Interviewer: The target is the beta-xylosidase C-terminal concanavalin A-like domain-containing protein from Acidobacteriota.

Target sequence: MYQIPMISLQNQNLQNGFLSFKATDSGESVVALRTVSGNYTASTFIKSVSNETVGLSAYSWRGWATGINFDGQKVSVFRRENNKQEIAASADVSASDIYLQMTAKDGEFYQFAYSLDGKNWINLGKPIAAGYIEGARVALTHSGTGKSAKFDWLKIVQN

Starting minibinder: SKYYMRVIYKDKDGVQTINDFEEKPMEILIKPDGKQLVMRIKVGDKKYIIPAKDVIDVELYKN

Modelled complex:
Amino acid sequence: MYQIPMISLQNQNLQNGFLSFKATDSGESVVALRTVSGNYTASTFIKSVSNETVGLSAYSWRGWATGINFDGQKVSVFRRENNKQEIAASADVSASDIYLQMTAKDGEFYQFAYSLDGKNWINLGKPIAAGYIEGARVALTHSGTGKSAKFDWLKIVQN
Amino acid sequence: SKYYMRVIYKDKDGVQTINDFEEKPMEILIKPDGKQLVMRIKVGDKKYIIPAKDVIDVELYKN
Repeated sequence: MYQIPMISLQNQNLQNGFLSFKATDSGESVVALRTVSGNYTASTFIKSVSNETVGLSAYSWRGWATGINFDGQKVSVFRRENNKQEIAASADVSASDIYLQMTAKDGEFYQFAYSLDGKNWINLGKPIAAGYIEGARVALTHSGTGKSAKFDWLKIVQN
Repeated sequence: SKYYMRVIYKDKDGVQTINDFEEKPMEILIKPDGKQLVMRIKVGDKKYIIPAKDVIDVELYKN
């Protein structure tokens, strides 16, 4: 039986009941959760985003992911294959707080959405075909020099 | 039963295993609690609360 740490912490702080990230020198910081199901809805609530990019993604390695990112001014759905990132959809959203959502189907298709109130969800783009991402984990990510973002929670519900 | 869970975690007594099943989808909530992340798992009417650092493995699957 393999015993693998489920949550890998790098460049993170736990303060005042929130998960926050230190400034990221290069690339991105990742907190990830392994799941064996390809059918789930993951969501997170992130507060106080400033001068940084936060995200929720299906994440294998730094070069292999699909997800939804928010930088305080724009929400973007990306796919990343072999370290090449393409933006599949985006929307101008000026806010400090945001809810992000990723719905996985059959381990192959990922629908992303965001919400400003946690009740009304707006799908961003079409489902992403990302079966090429083997061993994908549900990940919270951070990049940039800002360190004010606070992740309040991460929820995963099986479908 | 459609949904199954296995969680392997450690506590003061060693490595522990939870096996459970339910007809409804299971739910995991990871949330800061004081100075640590806590994993809360809801299985029907049951609730498991484990410090995230102590969780070794979680398998959630569907028959």

Designer: All structures and binding outcomes here are computed predictions, and none has been measured.

Interviewer: What does M39I/Y61V do to the binder?

Designer: The modelled interface deteriorates. In the parent sequence, Met39 rests against target Met6, and Tyr61 against target Val36. Shorter, branched side chains may not reach those partners, but the candidate has no reliable placement to confirm it.

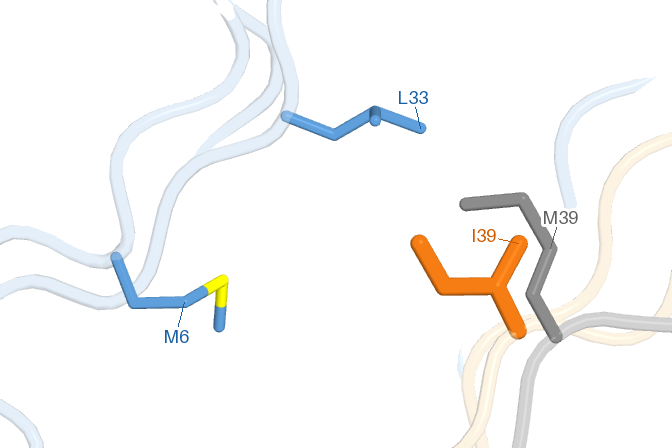
M39I beside target Met6 and Leu33, with the old side chain gray, the new one orange and target residues blue. Here and below, any dashes link polar atoms that lie close in one sampled model; the description keeps to bonds found in a majority of the models.

Interviewer: And L37Q/M39Y/D57F?

Designer: A predicted loss, with the binding geometry uncertain. Originally Leu37 and Met39 meet target Leu14 and Met6, while Asp57 forms a salt bridge with target Arg34. Phenylalanine cannot pair charges, and glutamine probably suits a hydrophobic neighbour poorly.

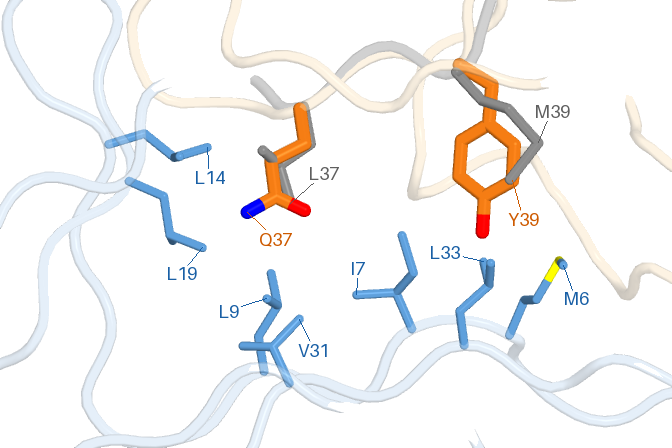
L37Q/M39Y overlaid on the parent's pose, near target Met6 and Leu14.

Interviewer: How about Y3Q/Y4E/E59D?

Designer: Predicted affinity is lower. Tyr3 lies against target Gln158, Tyr4 grazes it, and Glu59 touches target Val36. Smaller side chains may give up that coverage, though no dependable pose emerges.

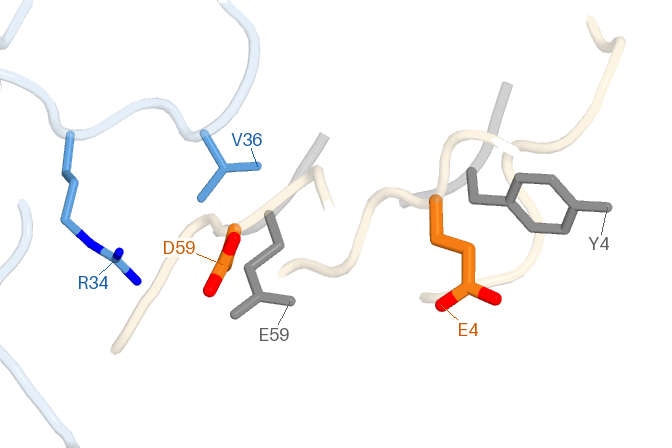
Y4E/E59D overlaid on the parent's pose, with target Arg34 and Val36.

Interviewer: What happens with Y4F/I56N?

Designer: The modelled interface deteriorates, and the candidate cannot be placed with confidence. Tyr4 only skims target Gln158, as Ile56 does target Ile4, Pro5 and Met6. Such light contacts leave the result unexplained.

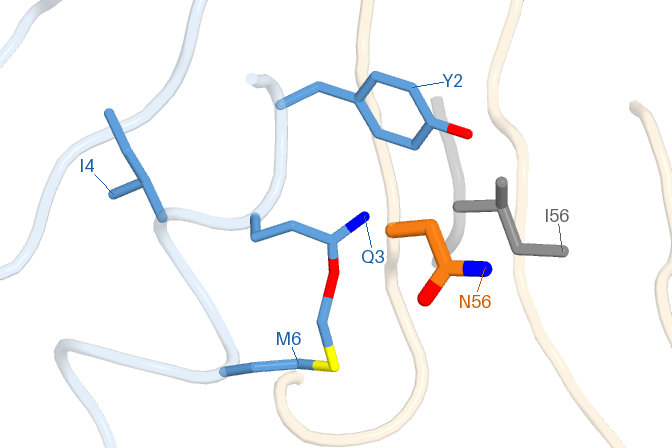
I56N near target Tyr2, Ile4 and Met6.

Interviewer: And I28E/L29F?

Designer: A predicted loss, again without a trustworthy pose. In the binder's third strand, Ile28 makes a backbone hydrogen bond with target Ile156, and Leu29 leans on target Lys155. A charge beside hydrophobic Ile156 could be costly, but the replacements aren't separated.

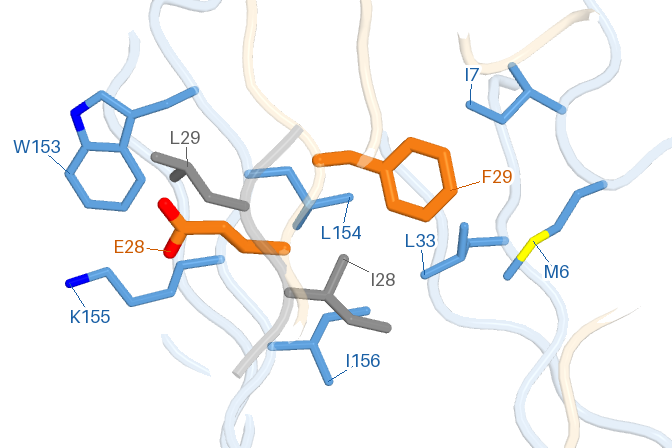
I28E/L29F overlaid on the parent's pose, near target Lys155 and Ile156.

Interviewer: What about E22S?

Designer: The modelled interface improves, making this the parent sequence. Neither glutamate nor serine at this second-strand position touches the target consistently, and Glu59 loses contact with target Val36. The contacts don't account for the gain.

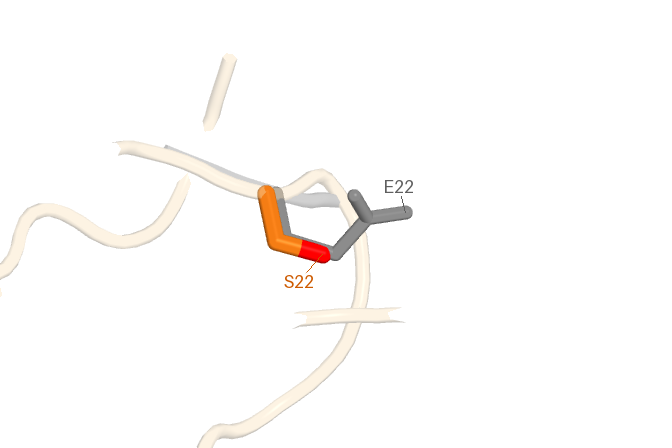
E22S, with no target residue near enough to draw.

Interviewer: What comes of I28F/I30E?

Designer: A large predicted loss, with no convincing placement. Ile28 and Ile30 bond to the backbone of target Ile156 and Leu154, respectively, and Ile30 also nestles against target Leu33 and Leu154. Burying glutamate among leucines is a plausible penalty, although Phe28 may contribute.

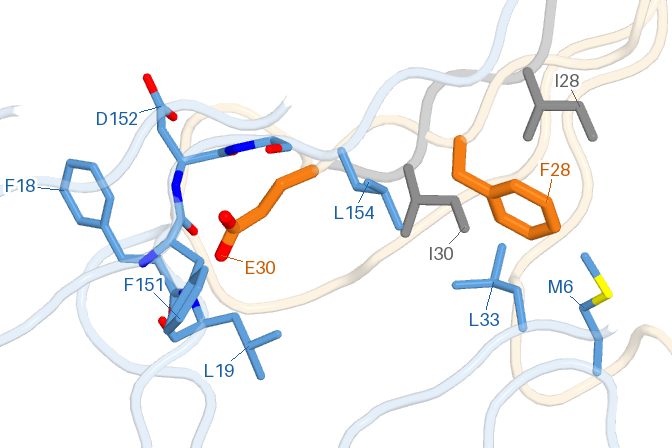
I28F/I30E overlaid on the parent's pose, near target Leu33 and Leu154.

Interviewer: And M26S/A52Y?

Designer: Predicted affinity is much lower, and the pose is unresolved. Loop residue Met26 lies against target Gln158 and hydrogen-bonds to it through the backbone, while Ala52 has no consistent partner. Serine may loosen that loop, or bulky tyrosine may disturb the binder.

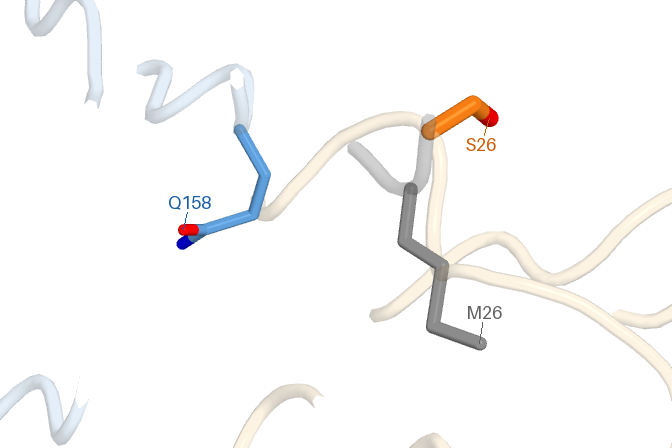
M26S beside target Gln158.

Interviewer: How does L29E/L60P fare?

Designer: The modelled interface deteriorates, leaving no reliable pose. Leu29 contacts target Lys155, while Leu60, in the sixth strand, contacts target Val36 and Gln158. Proline lacks a backbone amide hydrogen, so it may disrupt that strand. The parent sequence stays.

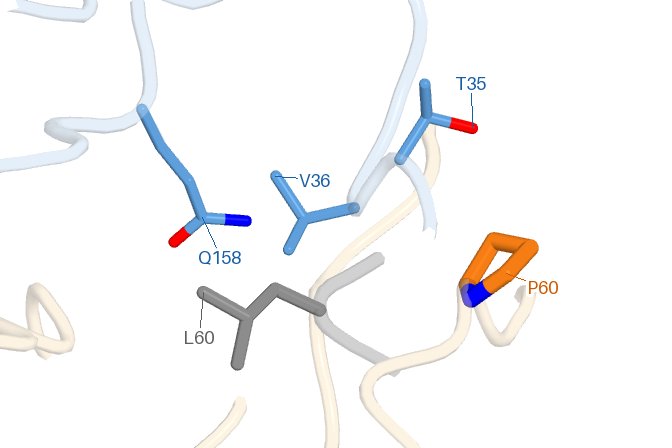
L60P overlaid on the parent's pose, near target Val36 and Gln158.

Interviewer: What about Q36E/V58L?

Designer: A predicted gain, and both replacements carry forward. Binder residue 36 only brushes target Leu14 either way. Leu58 reaches target Met6, where Val58 has no stable contact, and Glu59 regains target Val36. The added hydrophobic contact may help, but its effect isn't isolated.

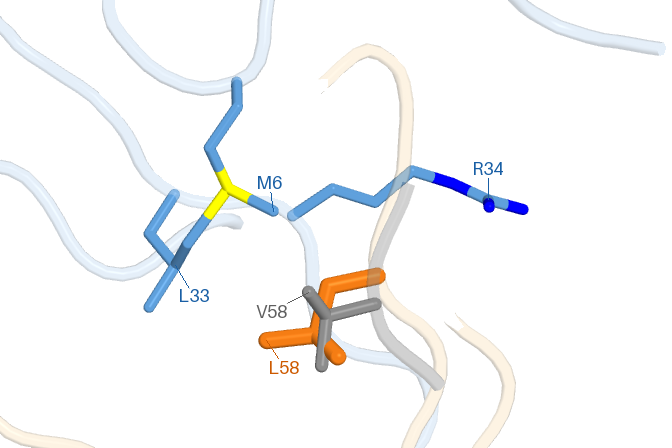
V58L near target Met6, Leu33 and Arg34.

Interviewer: And M26P/L58V/L60M?

Designer: The modelled interface improves greatly, giving a new parent sequence. Pro26 keeps the backbone pairing and contact with target Gln158, despite losing another hydrogen bond, and may stiffen the loop. Met60 pairs its backbone with target Val36, where Leu60 pairs with Ser37, and touches both Val36 and Gln158. The restored Val58 now meets target Met6 and Val36, so leucine isn't required there.

Elsewhere, Ile56 gains a hydrogen bond to target Arg34, Leu29 reaches target Trp153 and Pro32 reaches target Leu19, while some other contacts lapse. The binder seems to settle differently, with no single replacement clearly responsible.

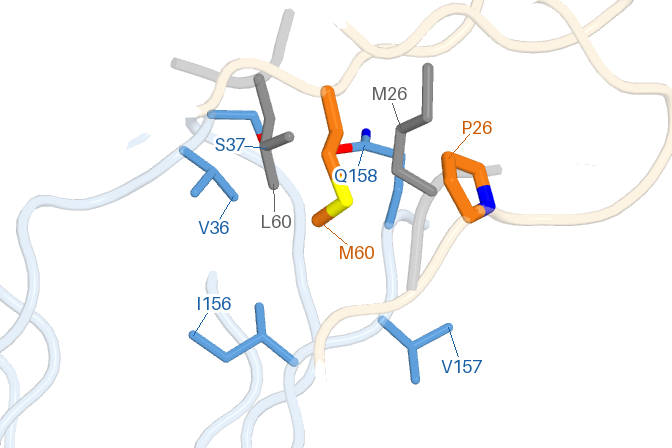
M26P/L60M near target Val36, Ser37 and Gln158.

Interviewer: What does K35I/V55L/D57Q do?

Designer: Predicted affinity falls sharply. Residue 35 remains at the fringe of target Leu14, but Leu55 only grazes target Met6, which Val55 contacts well. Neutral Gln57 gives up the salt bridge to target Arg34, and Ile56 loses its bond to that arginine. These losses probably outweigh the contacts gained elsewhere.

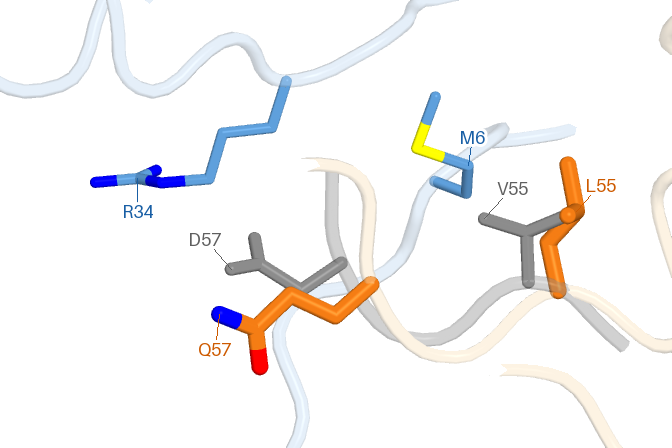
V55L/D57Q beside target Met6 and Arg34.

Interviewer: How about I28M/E59K?

Designer: Predicted affinity is higher, and this becomes the parent sequence. Met28 keeps the backbone bond to target Ile156 and also rests against that residue, perhaps because its flexible side chain fits well. Where Glu59 now only skims target Val36, Lys59 lies along it and hydrogen-bonds to the backbone of target Thr35. Ile56 also gains a backbone bond with target Met6. Either replacement could drive the gain.

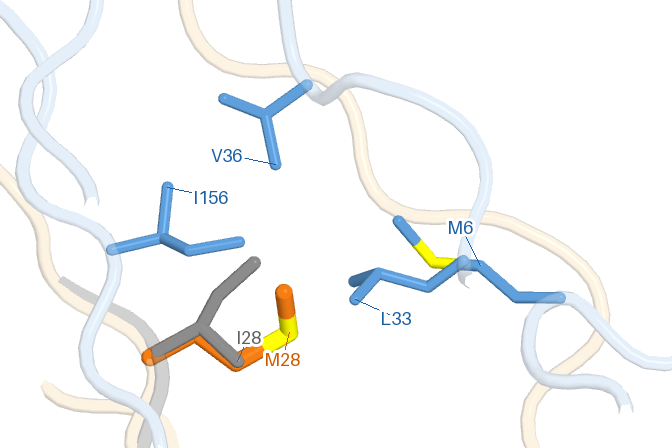
I28M near target Met6, Leu33, Val36 and Ile156.

Interviewer: And M60I/K62P?

Designer: The modelled interface deteriorates markedly. Ile60 keeps methionine's contacts with target Val36 and Gln158, and Pro62 loses only light touches on target Gln158 and Asn159. Farther away, Ile30 leaves target Leu33 and Met39 leaves target Met6, while other contacts form. The binder may shift, but the local changes hardly explain so large a loss.

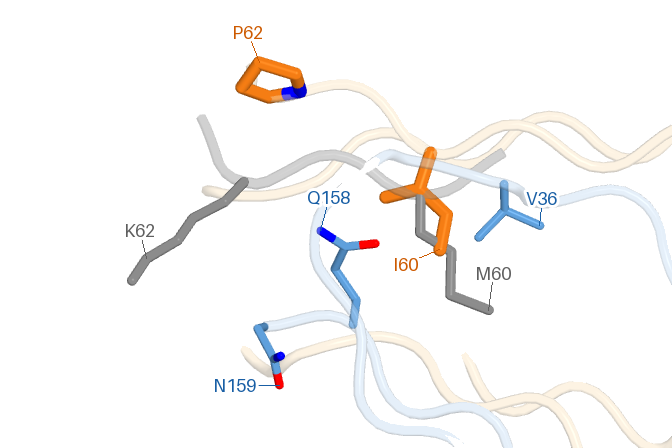
M60I/K62P near target Val36, Gln158 and Asn159.

Interviewer: What happens with P32N/V55I/V58I?

Designer: A large predicted loss. Polar Asn32 keeps target Gly17 and Phe18 but gives up proline's contacts with target Leu14 and Leu19. Ile58 keeps valine's partners, while both Ile55 and Ile56 lack the parent's backbone bonds to target Met6. Poorer hydrophobic coverage and weaker backbone pairing may both matter.

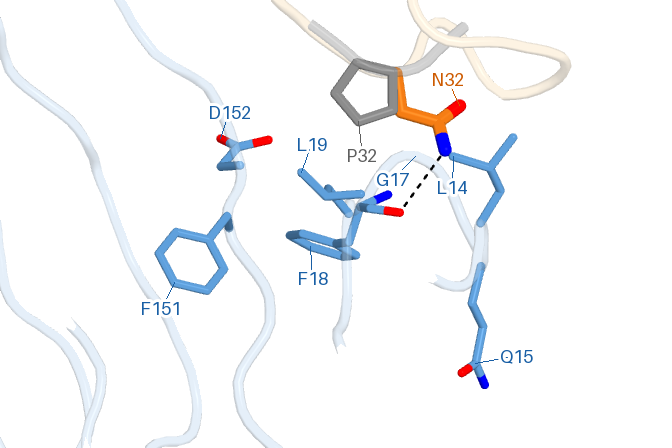
P32N near target Leu14, Gly17, Phe18 and Leu19.

Interviewer: And E27M/L37F?

Designer: Predicted affinity is far lower. Met27 adds target Lys155 to the existing Val157 contact, and Phe37 adds target Leu19 to Leu9 and Leu14. Yet Ile30 loses target Leu33, and Ile56 loses target Tyr2 and its backbone bond with target Met6. The added bulk may push the binder out of its fit.

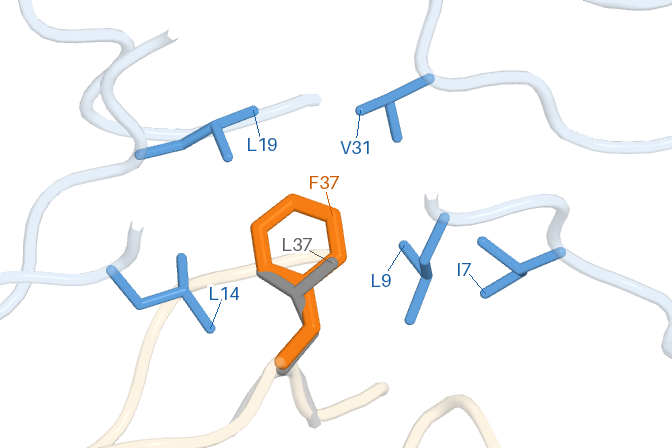
L37F near target Leu9, Leu14 and Leu19.

Interviewer: Which design comes out best overall?

Designer: The one carrying E22S/M26P/I28M/Q36E/E59K/L60M. It shows a large predicted gain over the start, with a confidently modelled interface.

Final sequence: SKYYMRVIYKDKDGVQTINDFSEKPPEMLIKPDGKELVMRIKVGDKKYIIPAKDVIDVKMYKN

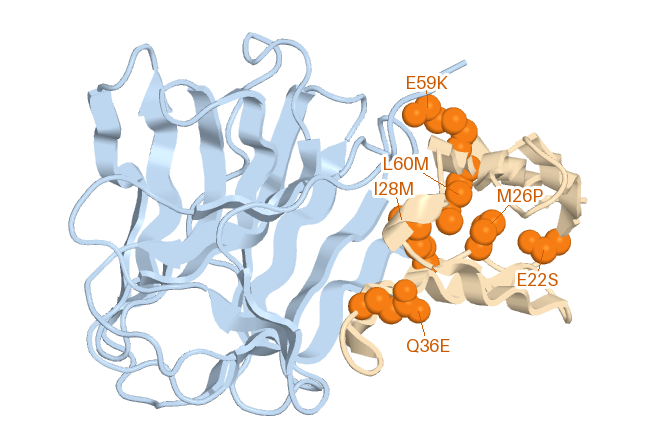
The final complex, with the target pale blue, the binder pale orange and side chains that differ from the start as orange spheres.

Interviewer: So what does this target want from a binder?

Designer: The predictions favor backbone pairing along two stretches. Binder Pro26, Met28 and Ile30 pair with target Gln158, Ile156 and Leu154. Binder Val55 and Ile56 pair with target Met6, and Met60 with target Val36.

Around these, they favor moderately sized hydrophobic side chains: Ile30 against target Leu33, Pro32 and Leu37 around target Leu14, Met39 and valines 55 and 58 against target Met6, and flexible methionines at 28 and 60. Binder Asp57 and Lys31 supply complementary charges for target Arg34 and Asp152, while Lys59 hydrogen-bonds to target Thr35.

They disfavor glutamate at binder positions 28 to 30, polar residues at 32 or 37, a neutral residue at 57, proline at 60 or 62, and extra bulk at 37 or 55. Those replacements all come in combinations, so each warning is an inference.